# Designing a minibinder against a Sulfuracidifex protein

The surface in question is mostly helical, with aromatic and aliphatic side chains interspersed with a few basic ones. It belongs to a dinitrogenase iron-molybdenum cofactor biosynthesis domain-containing protein from Sulfuracidifex, and the binder is a 63-residue miniprotein.

Target sequence: MICTTVDKDMRIQVFSKGELMILYDPEKKEVVYKEDNVALKSKARRPEATKECIKLKADTILGAHGSFCFPSFMMGRKAGKKLIYADPGTPVFEVKGKEVTISEVLYSSFTAMKERLTEHHT

Starting binder: VEVELPEEDAEQILEVYRRRRGNPDYPDPFFYYRRDPEKKTYRFRFPSERDAFRFAAVISAGA

The predicted pose of the binder on its target:
């Protein structure tokens, strides 16, 4: 089972922006769980989305490129999950995903920090 | 490992890094960067994945 966040067109989106959280069975090509992404209400969206995927007992967590900042990556690894990423906008039914690398963690951490800083007046 | 960022984003991230570096819980990474004024970007280079990970850890540390 793959947990990820998507838009209304079932295209993967970064954890901080995806409107829906889903569990997807890639063998049957079926969505078996679909609800609003509650992480969007959190101040720490990427870690909260990762936490929710772990609660849903997915074995694999898929994030659009930019989703696995350092806290999310550590949380997913500590929970023993396979962590993969793909380009945002990819239809979930077509996704193959790449294993999250340290370069991806760095990129995602920069993206998360940029989002946080745009909320500050400096 | 290389990352290229818009100038504004890079300068804000470097300010965060400068504020948070030197924490004994998070070893300081070795890295360097070069500004490209024509593209208005910075290019960061981390000699190892360990340095990239350490930088990510430092800027992600809770205040």
């Amino acid at each position: 089972m793959i947990c990820t966040t998507v838009d209304k067109d079932m295209r993967i989106q970064v954890f901080s922006k995806g409107e829906l959280m889903i569990l997807y069975d890639p063998e049957k090509k079926e969505v078996v769980y679909k609800e609003d992404n509650v992480a969007l209400k959190s101040k720490a969206r990427r870690p909260e989305a990762t936490k929710e995927c772990i609660k849903l007992k997915a074995d694999t967590i898929l994030g659009a490129h930019g989703s696995f900042c350092f806290p999310s990556f550590m949380m997913g690894r500590k929970a023993g999950k396979k962590l993969i990423y793909a380009d945002p906008g990819t239809p979930v039914f077509e996704v193959k995903g790449k294993e999250v690398t340290i370069s991806e963690v760095l990129y995602s951490s920069f993206t998360a920090m940029k989002e946080r800083l745009t909320e500050h007046h400096t | 490992v290389e990352v290229e960022l818009p100038e504004e984003d890079a300068e804000q991230i470097l300010e965060v890094y400068r504020r948070r570096r030197g924490n004994p819980d998070y070893p300081d990474p070795f890295f360097y960067y070069r500004r490209d004024p024509e593209k208005k970007t910075y290019r960061f280079r981390f000699p190892s994945e360990r340095d990239a990970f350490r930088f990510a850890a430092v800027i992600s540390a809770g205040a």

All structures and binding outcomes here come from computation, not measurement. Each round makes substitutions in the best design so far, initially a starting binder that the prediction cannot place reliably on the target.

## Round 1: A56R

Problem: Binder Ala56, in helix 2, has no established contacts. What does a long, positive arginine do there?

Solution: The variant comes out behind in the prediction and is dropped. Its placement is also uncertain, so contacts cannot explain why.

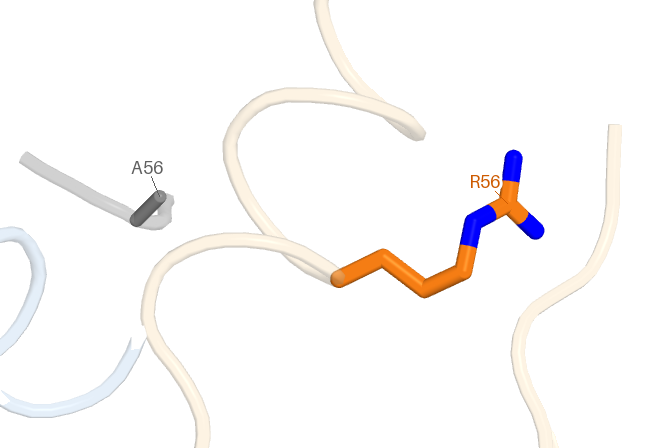
A56R, with the old binder laid onto the new pose, the old side chain gray and the new one orange; target residues, blue in close-ups, are too distant to appear. Each close-up shows one of several predicted models, with close polar atoms joined by dashes; the description keeps to bonds found in a majority of the models.

## Round 2: V1P and F55L

Problem: Neither binder Val1 in strand 1 nor Phe55 in helix 2 has a known partner. Do proline and leucine change anything?

Solution: Predicted affinity is about the same, and the starting design stays. With no dependable pose, this says little about either position.

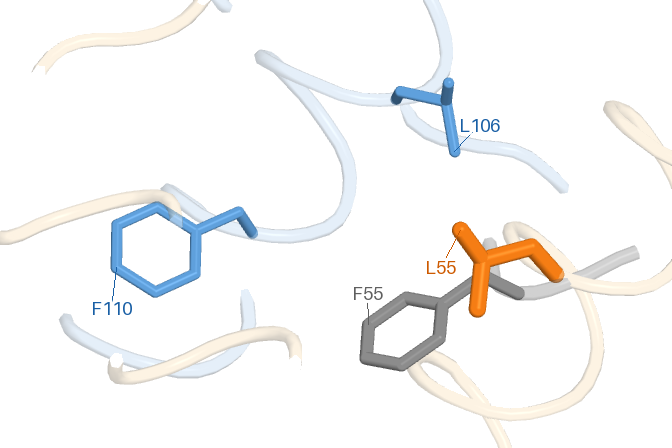
F55L near target Leu106 and Phe110.

## Round 3: I13M, S60Y and A61G

Problem: Binder Ile13 in helix 1 and Ser60 and Ala61 in helix 2 likewise lack defined contacts. What happens with methionine, tyrosine and glycine?

Solution: Predicted affinity is far higher, and all three are carried forward. The binder now has a clear pose. Met13 rests on target Phe110, while Gly61 grazes Arg116. Tyr60 meets target Cys69, Pro71, Ser109, Ala112 and Thr122, with a hydrogen bond to Thr122 and a backbone hydrogen bond with Arg116. Its broad ring looks like an anchor, though the three substitutions share the credit.

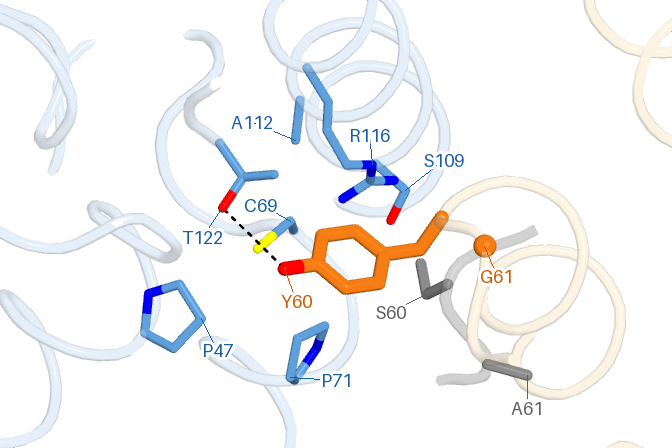
S60Y and A61G with target residues including Cys69, Pro71, Ser109, Ala112, Arg116 and Thr122.

## Round 4: D9M

Problem: Binder Asp9, in helix 1, lies against target Phe110. How does methionine compare?

Solution: It comes out ahead in the prediction and is kept. Met9 retains Phe110 and also reaches target Tyr107. A flexible, nonpolar chain probably suits these rings better than a carboxylate, which is costly to remove from water.

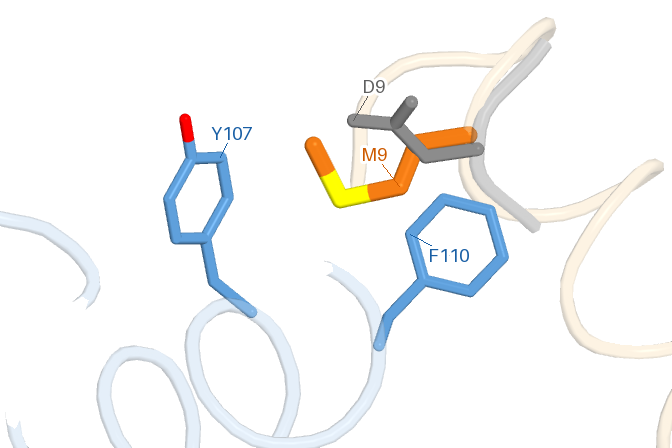
D9M beside target Tyr107 and Phe110.

## Round 5: F55L and A56V

Problem: In binder helix 2, Phe55 touches target Leu106 and Ala56 touches Phe70. Can leucine and valine take their places?

Solution: The pair falls far behind in the prediction and is discarded. The pose becomes unreliable. Branched valine may crowd a tight spot, or the lost ring may matter; this round cannot separate the two.

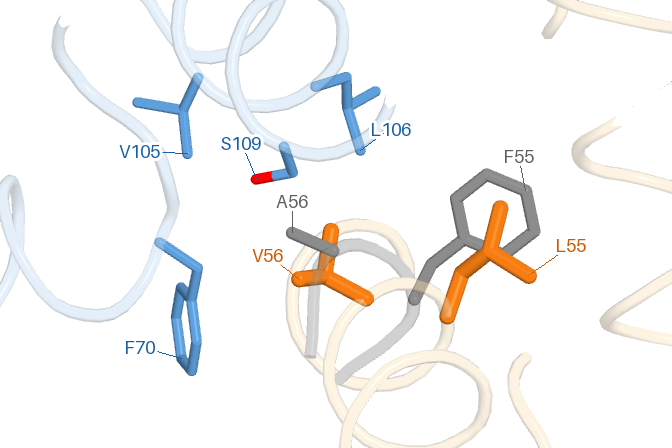
A56V and F55L near target Phe70, Val105, Leu106 and Ser109.

## Round 6: R50A

Problem: Binder Arg50, in helix 2, makes no consistent contact with the target. What if it is trimmed to alanine?

Solution: The prediction is essentially level, so Arg50 stays. Alanine finds no steady partner either, suggesting that this position lies outside the interface.

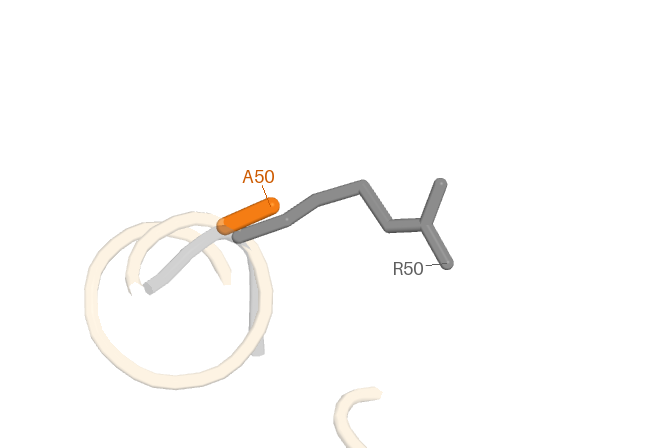
R50A, with no target residue near enough to draw.

## Round 7: M9R, Q12P and F53W

Problem: Binder Met9 touches target Tyr107 and Phe110, Gln12 touches Phe110, and Phe53 in helix 2 meets Phe70, Phe73 and Ile102. How do arginine, proline and tryptophan fare?

Solution: Predicted affinity is lower, and none is kept. Arg9 holds only Tyr107, Pro12 stays on Phe110, and Trp53 trades Phe70 for Val105. Binder Val1 loses target Ile102, while Val3 and Phe46 lose Leu106. Added charge, a proline within helix 1 and extra bulk could each contribute.

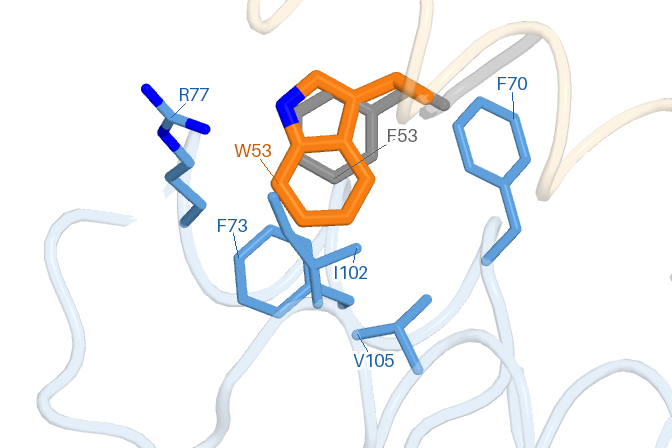
F53W among target Phe70, Phe73, Arg77, Ile102 and Val105.

## Round 8: M9V and V16W

Problem: In binder helix 1, Met9 spans target Tyr107 and Phe110, and Val16 just brushes Met113. What comes of shrinking the first and enlarging the second?

Solution: Predicted affinity hardly moves, and neither is adopted. Val9 keeps both rings, and Trp16 lies against target Met113 and Leu117. Position 9 may simply need a nonpolar group, although a loss and a gain could be cancelling.

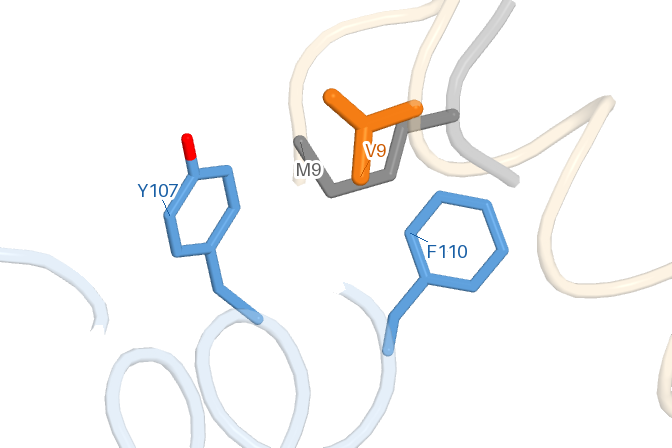
M9V beside target Tyr107 and Phe110.

## Round 9: Q12D

Problem: Binder Gln12, in helix 1, leans on target Phe110. Does a shorter, acidic residue make a difference?

Solution: The two come out about even in the prediction, and glutamine remains. Asp12 still touches Phe110, so this contact seems undemanding.

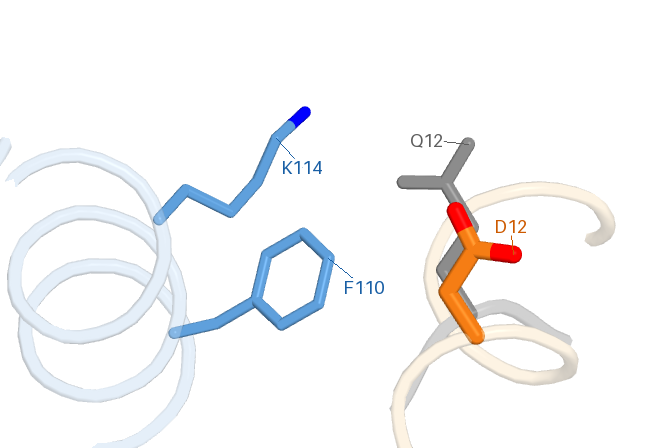
Q12D near target Phe110 and Lys114.

## Round 10: V1Y, E4S and Y60L

Problem: In binder strand 1, Val1 touches target Ile102 and Glu4 skims Ser103, while Tyr60 fills its site around Pro71. What do tyrosine, serine and leucine do, respectively?

Solution: Predicted affinity is far lower, so the set is dropped. Positions 1 and 4 keep their partners. Leu60 touches target Pro71, Ala112, Met113 and Arg116, but loses Cys69, Ser109, Thr122 and both hydrogen bonds. Binder Phe53 gains target Met74, while Met13 and Phe55 leave Leu106 and Ala56 leaves Phe70. Removing Tyr60 is the likeliest cause, though it is not isolated.

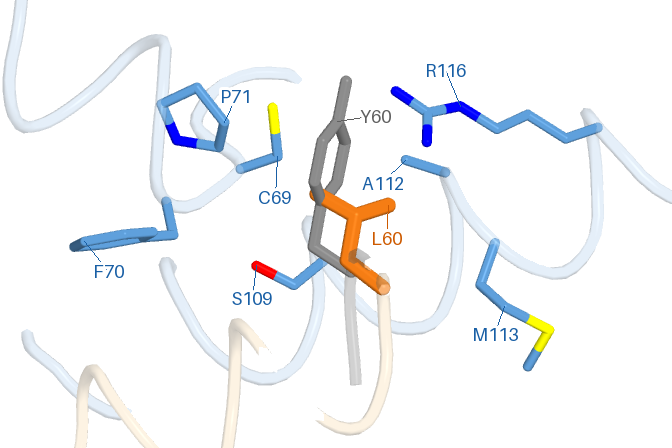
Y60L with target residues including Cys69, Pro71, Ser109, Ala112, Met113 and Arg116.

## Round 11: A52W, A57V and Y60S

Problem: Along binder helix 2, Ala52 touches target Ile102, Ala57 touches Phe70, and Tyr60 reaches from Cys69 to Thr122. What if the alanines grow and the tyrosine returns to serine?

Solution: This design lands far behind in the prediction and is set aside. Trp52 adds target Phe70, Phe73 and Val105, and Val57 keeps Phe70. Ser60 retains only Ser109 and the backbone bond with Arg116. Other contacts shuffle, with binder Val3 losing target Leu106 and Ile59 gaining it. New contacts apparently cannot replace the ring at 60, though tryptophan may also disturb the fit.

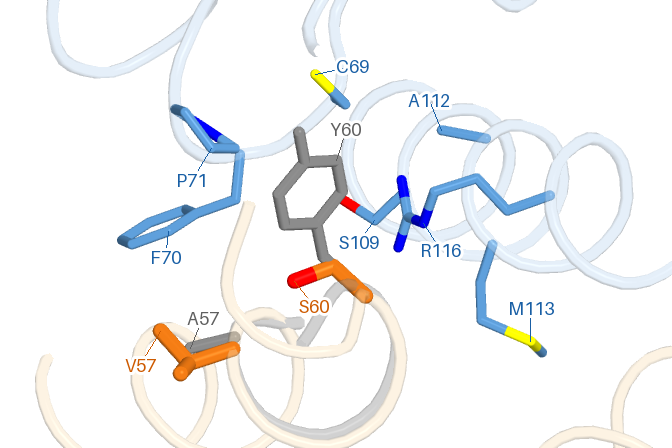
Y60S and A57V with target residues including Phe70, Pro71, Ser109 and Arg116.

## Round 12: F53L and G61N

Problem: In binder helix 2, Phe53 sits against target Phe70, Phe73 and Ile102, and Gly61 grazes Arg116. How do leucine and asparagine compare?

Solution: Predicted affinity is higher, and both join the best design so far. Leu53 keeps all three partners and adds target Met74, while Asn61 still only skims Arg116. Binder Gln12 gains a hydrogen bond to target Lys114. Leucine may fit this hydrophobic cluster more comfortably, or replacing flexible glycine may steady the helix end.

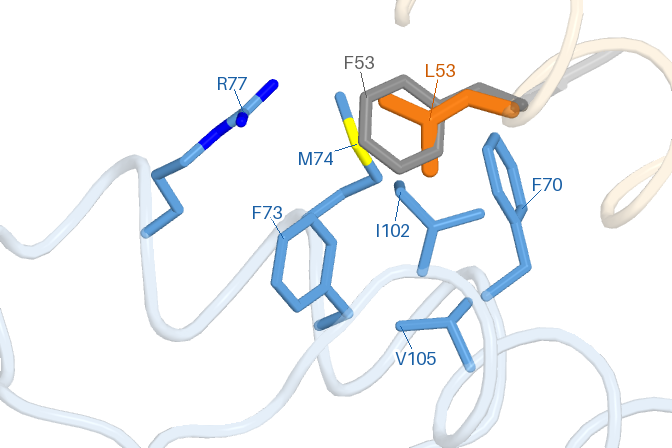
F53L among target Phe70, Phe73, Met74, Arg77, Ile102 and Val105.

## Round 13: Q12E and A57E

Problem: Binder Gln12 touches target Phe110 and hydrogen-bonds to Lys114, while Ala57 touches Phe70. What does glutamate do at both positions?

Solution: Predicted affinity is roughly unchanged, and neither is kept. Both residues hold their aromatic partners, Glu12 forms a salt bridge with Lys114, and binder Ala56 picks up target Leu106. The salt bridge may be worth little more than the hydrogen bond it replaces.

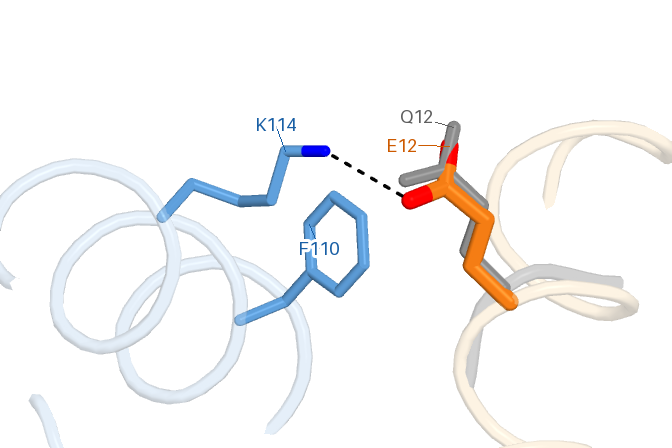
Q12E beside target Phe110 and Lys114.

## Round 14: A56E

Problem: Binder Ala56, in helix 2, rests against target Phe70. How does glutamate behave here?

Solution: This single substitution comes out far behind in the prediction and is rejected. The binder no longer has a trustworthy pose. A larger, charged group probably cannot fit against this nonpolar surface. The earlier variants with arginine and valine here are consistent with limited room.

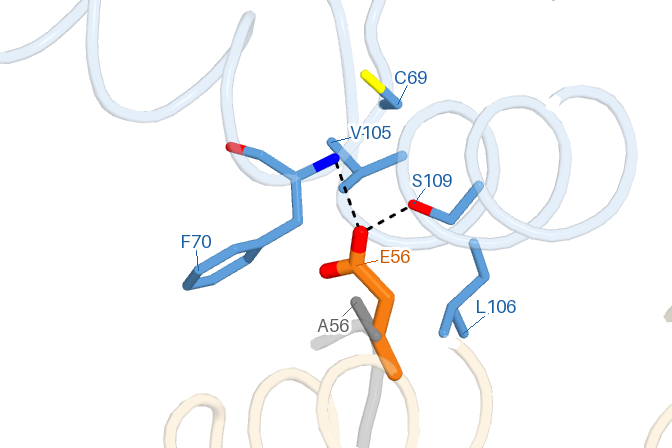
A56E near target Cys69, Phe70, Val105, Leu106 and Ser109.

## Round 15: E8H, A57E and G62A

Problem: Binder Glu8 in helix 1 has no steady partner, Ala57 touches target Phe70, and Gly62 in the terminal loop brushes Met113 and Arg116. What follows from histidine, glutamate and alanine?

Solution: Predicted affinity is lower, and the trio is dropped. Contacts at the three positions are unchanged. Binder Ala56 gains target Leu106 and Ile59 loses Ser109, which offers no clear explanation.

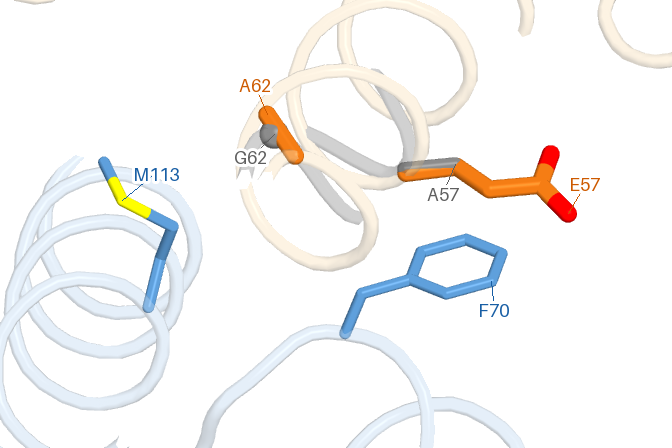
G62A and A57E near target Phe70 and Met113.

## Round 16: A57E

Problem: Binder Ala57, in helix 2, touches target Phe70. What does glutamate do on its own?

Solution: The prediction is about level, so alanine stays. Glu57 keeps Phe70, and binder Ala56 again gains target Leu106. Unlike its neighbor, position 57 may let a charge point toward water. The previous round's decline therefore probably involves E8H or G62A.

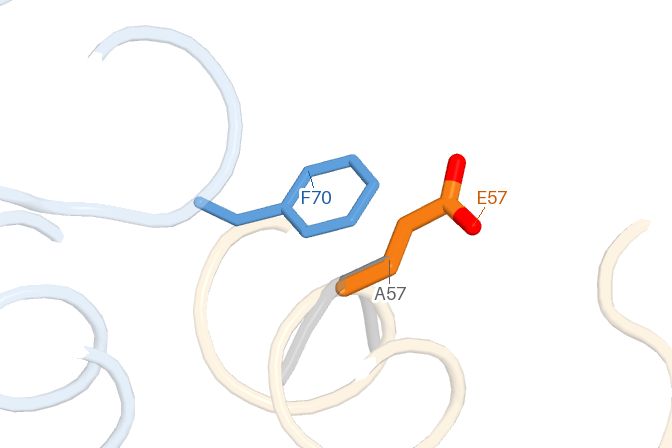
A57E beside target Phe70.

## Round 17: M13I, L53W and Y60Q

Problem: Binder Met13 touches target Leu106 and Phe110, Leu53 sits in the cluster around Phe73, and Tyr60 covers the Pro71 site. Can isoleucine, tryptophan and glutamine stand in?

Solution: Predicted affinity is far lower, and none is retained. The pose becomes uncertain. Blame cannot be assigned, but the result echoes earlier declines with tryptophan at 53 or without tyrosine at 60.

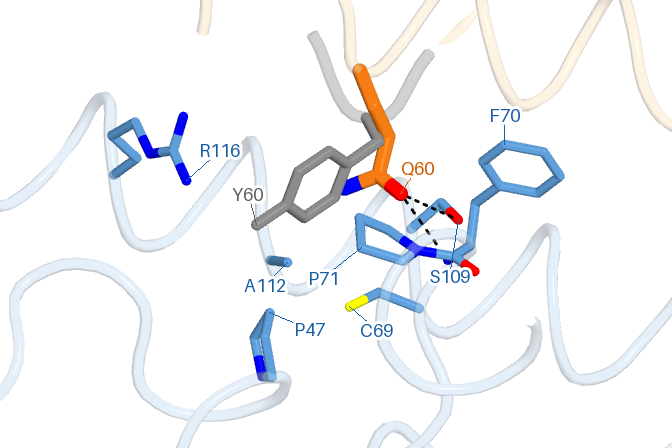
Y60Q with target residues including Cys69, Pro71, Ser109, Ala112 and Arg116.

## Round 18: V1L, V3I and F55Y

Problem: In binder strand 1, Val1 touches target Ile102, and Val3 touches Ile102, Ser103 and Leu106. Phe55 also meets Leu106. What do slightly larger relatives do?

Solution: They come out behind in the prediction and are left out. Leu1 and Ile3 keep their partners, but Tyr55 only grazes Leu106, and binder Phe46 loses it. The added bulk or hydroxyl may loosen the packing around that leucine.

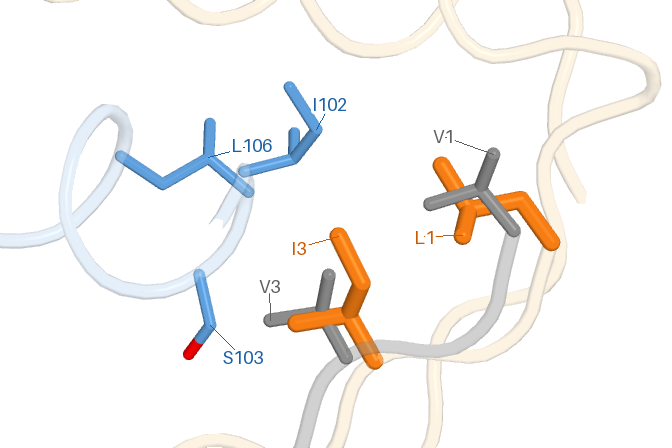
V3I and V1L beside target Ile102, Ser103 and Leu106.

## The final design

The best design overall comes from round 12 and differs from the start by D9M, I13M, F53L, S60Y and A61N. Its predicted affinity is far higher than the starting binder's, and its interface is modelled with confidence.

Final binder: VEVELPEEMAEQMLEVYRRRRGNPDYPDPFFYYRRDPEKKTYRFRFPSERDALRFAAVIYNGA

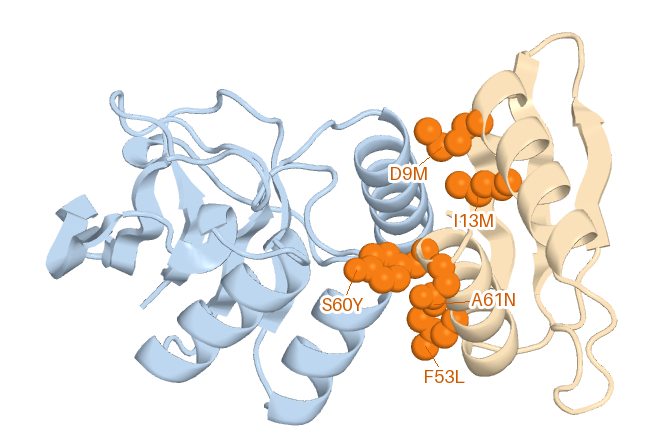
The final complex, with the target pale blue, the binder pale orange and side chains that differ from the start as orange spheres.

## What this target wants

The predictions favor a largely hydrophobic interface centered on binder helix 2. They favor tyrosine at 60, against target Cys69, Pro71, Ser109 and Ala112: every variant replacing it falls far behind, though always alongside other substitutions. They also favor a small alanine at 56 against target Phe70, and leucine at 53 among Phe70, Phe73, Met74 and Ile102.

On binder helix 1, nonpolar residues at 9 and 13 cover target Phe110 and its neighbors, with the clearest evidence for methionine over aspartate at 9. Binder Val1, Val3, Phe46 and Phe55 surround target Ile102 and Leu106. Polar links join binder Gln12 to target Lys114 and binder Glu49 to target Arg77, the latter untested.

Binder positions 12, 50 and 57 tolerate some change without predicted gain. The predictions argue against bulk or charge at 56 and against removing the ring at 60. More tentatively, they disfavor tryptophan at 53, charge at 9, proline in helix 1 and disturbing the packing around target Leu106.